# Mutational analysis of a minibinder against an MmcQ/YjbR family protein

The target was an MmcQ/YjbR family DNA-binding protein from Rhizobiaceae.

Target sequence: MTHDEFAALALSLPGAVESAHFGTRDFRAPRIFATLPAPNRAALNFLPDQQALMGEVYGALFAAIPNKWGTRGWTHLHLKDCPHDVAESALTMAWKNVQPR

Its site combined strands, loops and a helical segment, and was addressed with a helical minibinder of 88 residues.

Starting design: SREAERILERLLEAAEEGTAEALKEFMREFQEFIENEVKNPEVKRQLREVYEEMQRFLEKIEATGNEDDLPPEMMMMQEKVEAIMAAQ

On the target, the strands presented His21, Asp26 and Arg28, the loops Phe22, Ile32 and Trp74, and the helical segment Lys68 and Trp69. The structures and binding effects described here may be plausible, but all were computed and none measured. Each mutant was built on the best design so far and compared with it, and mutations were carried forward only where stated.

(1) With tyrosine in place of Glu53, in binder helix 3, the mutant ranked worse. The glutamate had rested against target Phe22 and hydrogen-bonded to its backbone. The mutant could not be placed reliably on the target, so its contacts offered no explanation.

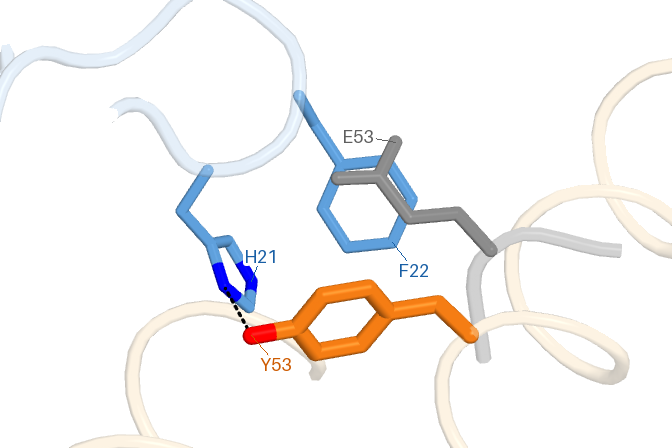
Tyrosine in place of Glu53, with target His21 and Phe22; close-ups show the old side chain in gray, the new in orange and target residues in blue. Dashes in these pictures mark polar contacts in a single prediction; the text follows the consensus of the predictions, so the two can differ.

(2) Proline in place of Glu73, in helix 4, left predicted binding essentially unchanged. Proline still touched target His21 and Ile32 but gave up a hydrogen bond to His21 and a salt bridge to Arg28. Removing a negative charge beside target Asp26 may have offset those losses.

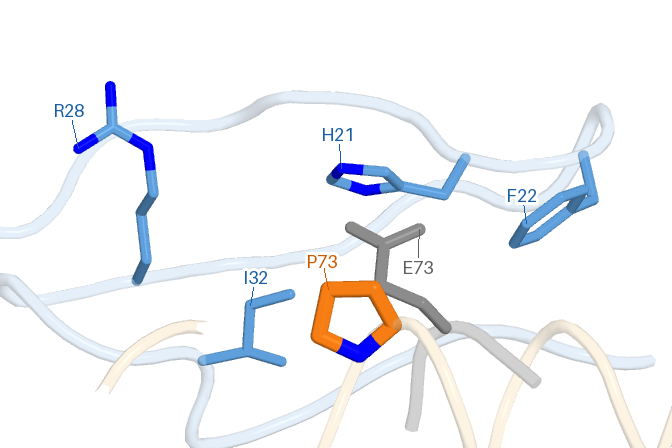
Proline in place of Glu73, with target His21, Phe22, Arg28 and Ile32.

(3) Asparagine in place of Asp69, in the loop before helix 4, ranked far better and was carried forward. The salt bridge to target Arg28 disappeared, but asparagine kept the hydrogen bond to the Ile32 backbone, added one to the Pro30 backbone and lay against Arg31. Unlike a carboxylate, an amide can donate hydrogen bonds, which probably suited the exposed backbone of this target loop.

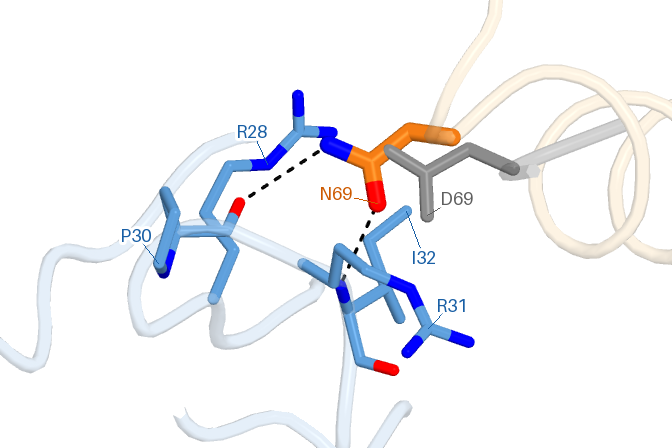
Asparagine in place of Asp69, with target Arg28, Pro30, Arg31 and Ile32.

(4) The mutant with isoleucine in place of Glu73 was predicted to bind more tightly and became the best design so far. It exchanged the salt bridge to target Arg28 for packing against His21 and Phe22, while retaining Ile32. Since proline had removed the same charge without benefit in an earlier background, the gain plausibly came from isoleucine's longer nonpolar reach.

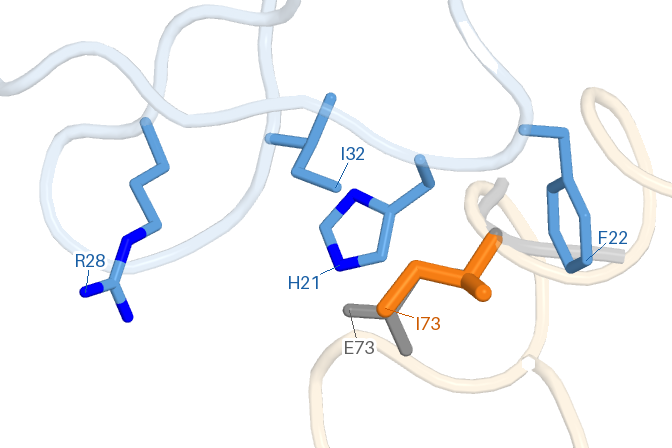
Isoleucine in place of Glu73, with target His21, Phe22, Arg28 and Ile32.

(5) Leucine in place of Met75, in helix 4, underperformed in silico. Both side chains lay against target Trp69 and Trp74, and leucine also reached Ile65. Elsewhere, binder Glu79 gained a hydrogen bond to target His76. These added contacts did not account for the decline.

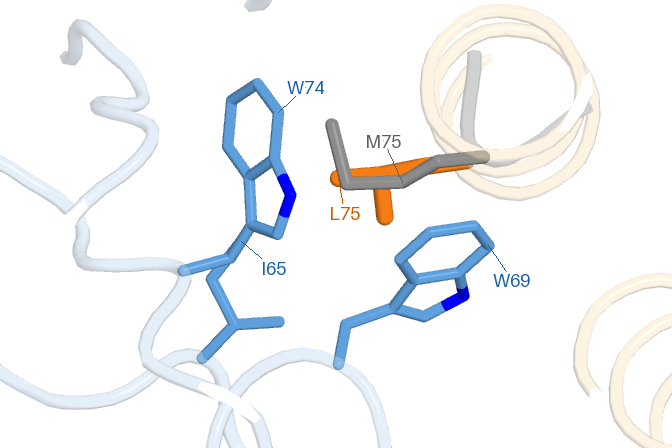
Leucine in place of Met75, with target Ile65, Trp69 and Trp74.

(6) Glutamate in place of Leu12 (helix 1), together with tyrosine in place of Gln78 (helix 4), improved predicted binding, and both were kept. Glu12 preserved leucine's packing against target Lys68 and Trp69 and added a hydrogen bond to the Lys68 backbone, while binder Glu16 formed a salt bridge with that lysine. Tyr78 traded glutamine's hydrogen bond to target Trp69 for packing against Asn67 and Trp69. Either acidity near the lysine or a ring beside the tryptophan could have helped; the mutations were not tested separately.

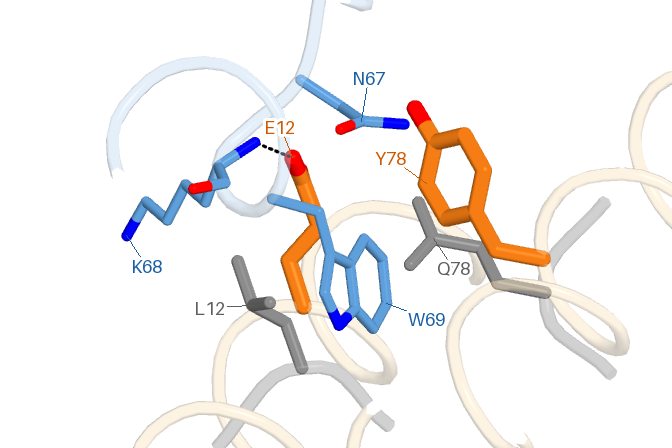
Glutamate in place of Leu12 and tyrosine in place of Gln78, with target Asn67, Lys68 and Trp69.

(7) With methionine in place of Val50 (helix 3) and arginine in place of Met76 (helix 4), the design was predicted to bind more weakly. Position 50 still touched target Phe22. Met76 had spread across target His21, Phe22, Thr24, Asp26 and Thr35, whereas arginine packed only against Thr24, hydrogen-bonding to it and to the Phe22 backbone. Those bonds may not have repaid the lost packing, although extra bulk at position 50 could also have been responsible.

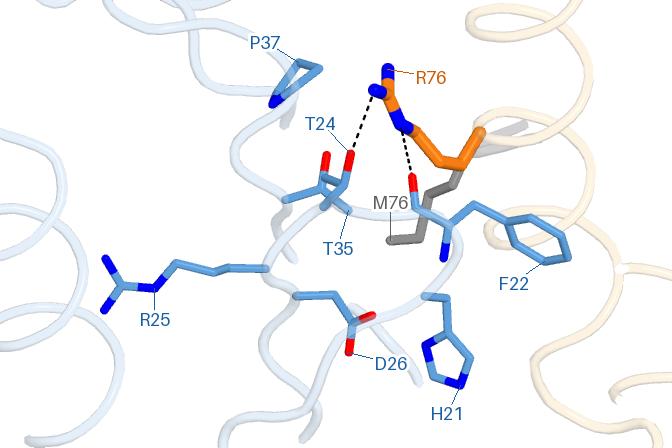
Arginine in place of Met76, with target His21, Phe22, Thr24, Arg25, Asp26, Thr35 and Pro37.

(8) Serine in place of Pro71 and leucine in place of Met75, both in helix 4, outperformed the best design so far in silico and were retained. Serine kept the backbone hydrogen bond to target Trp69 and added another through its hydroxyl, while leucine, like methionine, met Trp69 and Trp74. Binder Met74 also reached target Trp69, and binder Glu79 engaged target Pro37 and His76. Leucine's earlier result pointed toward serine as the helpful change, but the backgrounds differed and serine was never tested alone.

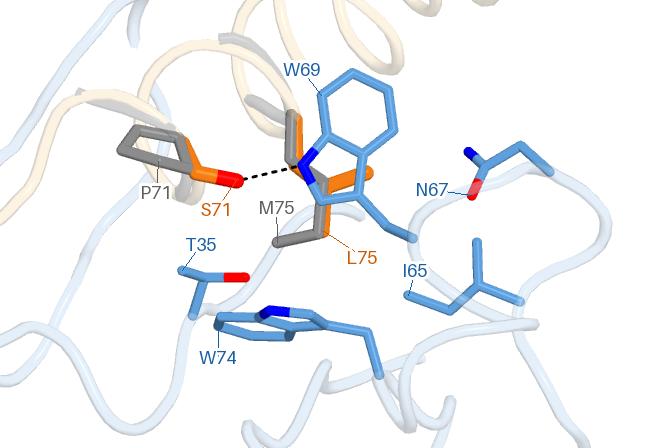
Serine in place of Pro71 and leucine in place of Met75, with target Thr35, Ile65, Asn67, Trp69 and Trp74.

(9) Arginines in place of Lys39 (a loop) and Lys80 (helix 4) made no appreciable difference to the ranking. Position 39 had no lasting contact with the target in either form. At position 80, both long, basic side chains leaned on target Phe22.

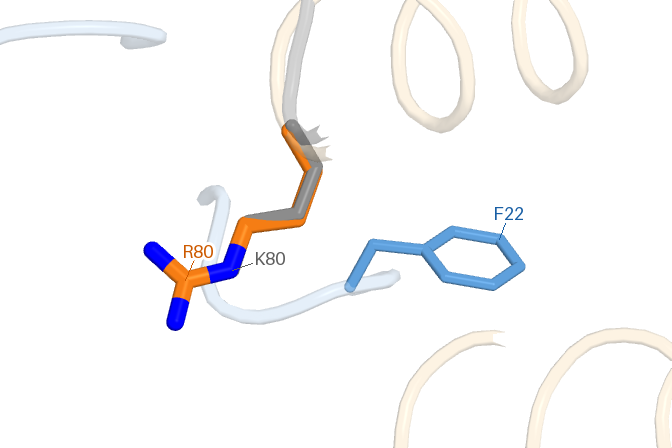
Arginine in place of Lys80, with target Phe22.

(10) Given valine in place of Leu11 (helix 1) and arginine in place of Lys80, the design was about as likely to bind, by the model. Both leucine and valine only grazed target Trp69, and arginine again preserved the contact with target Phe22.

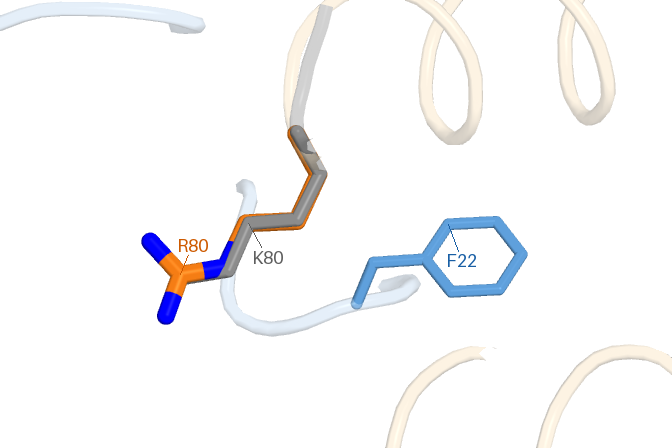
Arginine in place of Lys80, shown with target Phe22.

(11) Isoleucine in place of Leu75 sharply reduced predicted binding. Both isomers contacted target Trp69 and Trp74, so the contacts alone did not explain the drop. Isoleucine branches closer to the backbone, which may have fitted poorly against the two rings or made the helix less favorable.

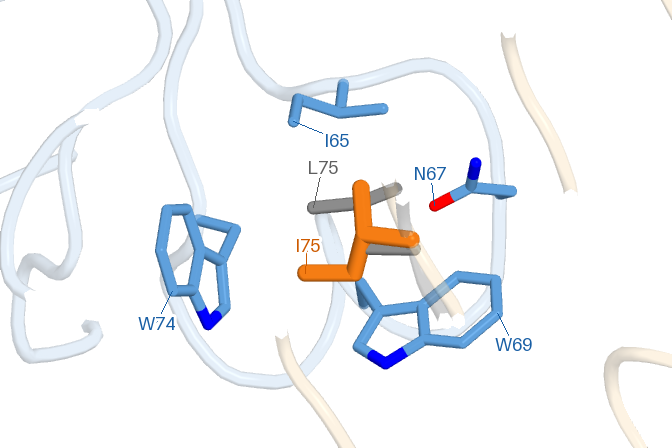
Isoleucine in place of Leu75, with target Ile65, Asn67, Trp69 and Trp74.

(12) Phenylalanine in place of Pro72, early in helix 4, made the design less likely to bind, by the model. Proline had sat against target Ile32 and Trp74. Phenylalanine kept both and extended to Phe33 through Thr35 and Ala43 through Asn45, while binder Asn69 lost its packing against target Arg31. The large ring may have crowded a spot that compact proline already filled.

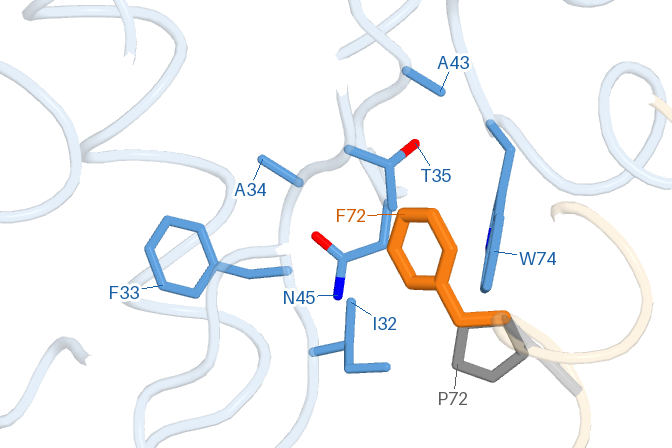
Phenylalanine in place of Pro72, with target Ile32, Phe33, Ala34, Thr35, Ala43, Asn45 and Trp74.

(13) The mutant with valine in place of Leu11 and alanine in place of Val43 (helix 3) ranked about the same. Position 11 remained at the fringe of target Trp69, and position 43 made no persistent target contact, consistent with both tolerating smaller side chains.

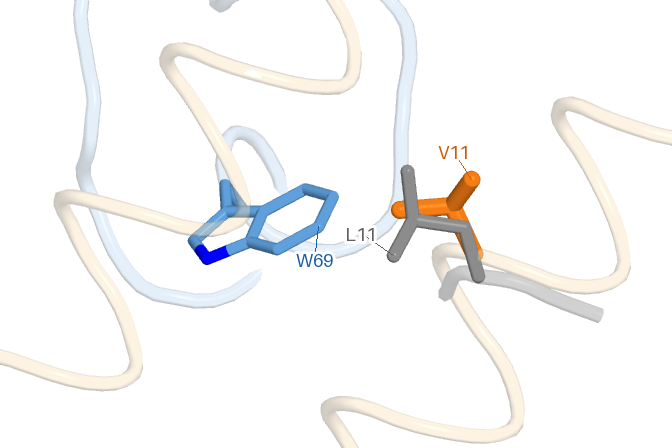
Valine in place of Leu11, with target Trp69.

(14) With tyrosine in place of Glu53 and threonine in place of Glu79 (helix 4), predicted binding was effectively unchanged. Tyrosine kept the contact with target Phe22, added His21 and hydrogen-bonded to the Ala20 backbone. Threonine lost the hydrogen bond to target His76 and only brushed Pro37 and Arg41. Gains and losses may have cancelled, although tyrosine alone had been unfavorable in the starting design.

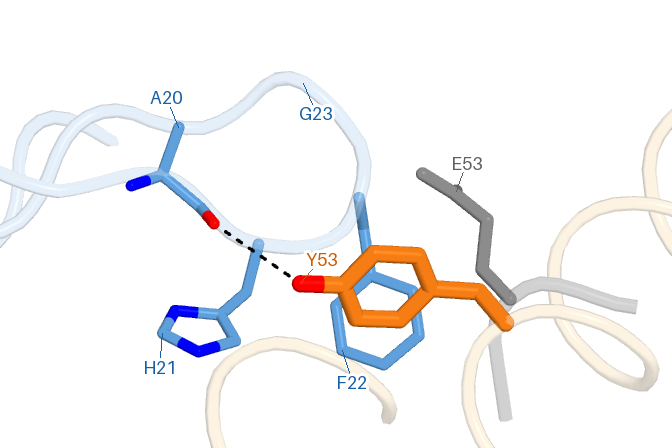
Tyrosine in place of Glu53, with target Ala20, His21, Phe22 and Gly23.

(15) Leucine in place of Ser71, combined with valine in place of Met76, performed about as well in silico as the best design so far. Leucine lost the side-chain hydrogen bond to target Trp69 but kept the backbone one. Valine retained target Thr24 and Thr35, gave up His21 and Asp26, and gained Phe22. A new hydrogen bond from binder Lys80 to the target's Phe22 backbone may have helped compensate.

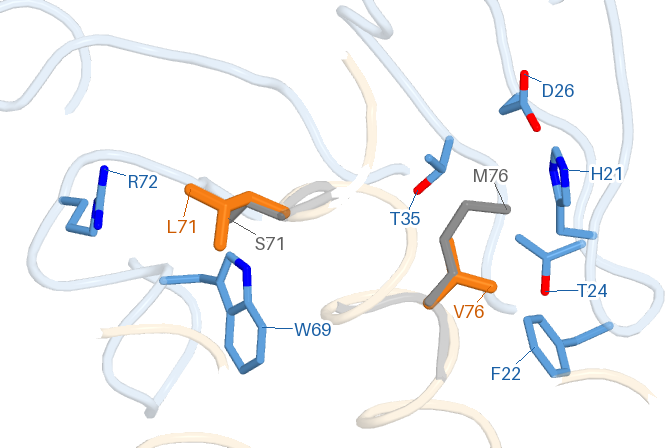
Leucine in place of Ser71 and valine in place of Met76, with target His21, Phe22, Thr24, Asp26, Thr35, Trp69 and Arg72.

(16) Tyrosine in place of Val50 ranked worse. Either residue touched target Phe22, and no change in contacts explained the result. Methionine here had also been part of a poorer mutant, suggesting limited room for a larger side chain.

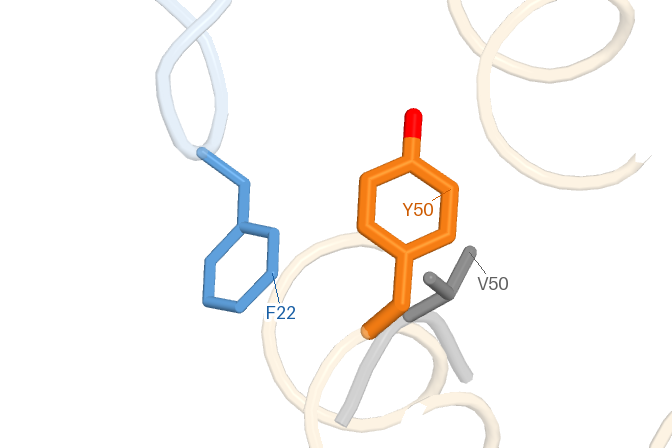
Tyrosine in place of Val50, with target Phe22.

(17) Asparagine in place of Glu79 and arginine in place of Lys80 left predicted binding much as it was. The hydrogen bond to target His76 was lost, and the new side chains only skimmed Pro37 and Phe22, respectively. Binder Ile73 and Met76 regained contact with target Phe22, possibly making up the difference.

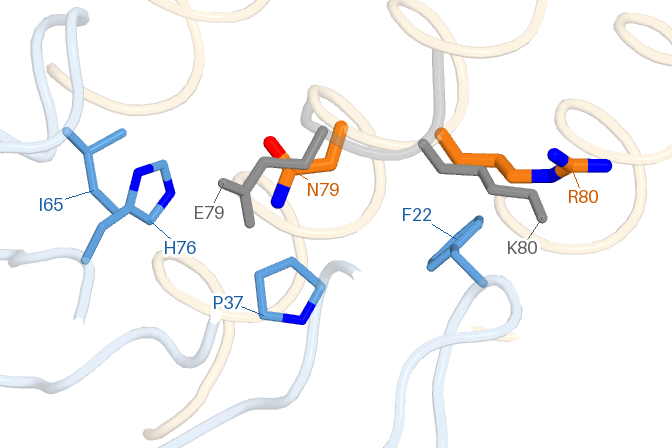
Asparagine in place of Glu79 and arginine in place of Lys80, with target Phe22, Pro37, Ile65 and His76.

The best design overall was mutant 8, which differed from the start by Glu12, Asn69, Ser71, Ile73, Leu75 and Tyr78. It ranked far better than the starting design, and its interface was predicted with confidence.

Final design: SREAERILERLEEAAEEGTAEALKEFMREFQEFIENEVKNPEVKRQLREVYEEMQRFLEKIEATGNEDNLSPIMLMMYEKVEAIMAAQ

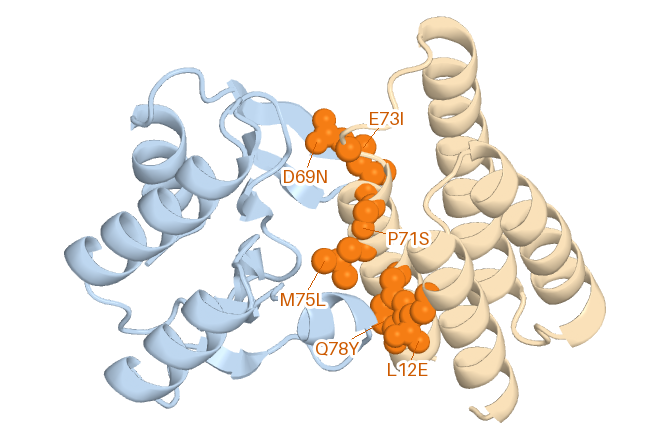
The final complex, with the target in pale blue, the binder in pale orange and side chains that differ from the start as orange spheres.

The predictions favored an interface carried by binder helix 4 and the preceding loop. The clearest preferences were for a neutral amide at position 69, bonding to the target backbone around Ile32, and for isoleucine at 73, against target His21 and Ile32. Each outranked an acid paired with target Arg28. Around target Lys68, Trp69 and Trp74, the model favored Glu12 with Tyr78 and Ser71 with Leu75, each supported only as a pair. Binder Val50, Glu53, Met54, Met77 and Lys80 surrounded target Phe22, while nonpolar Met76 covered the neighboring strands.

Binder positions 11, 39, 43, 79 and 80 tolerated the changes tried. The predictions disfavored isoleucine at 75, large aromatic residues at 50 or 72, and arginine at 76 combined with methionine at 50, as well as Tyr53 or Leu75 introduced alone. Overall, they appeared to reward side chains matched to the local shape and backbone of the target more than those that simply touched more of it.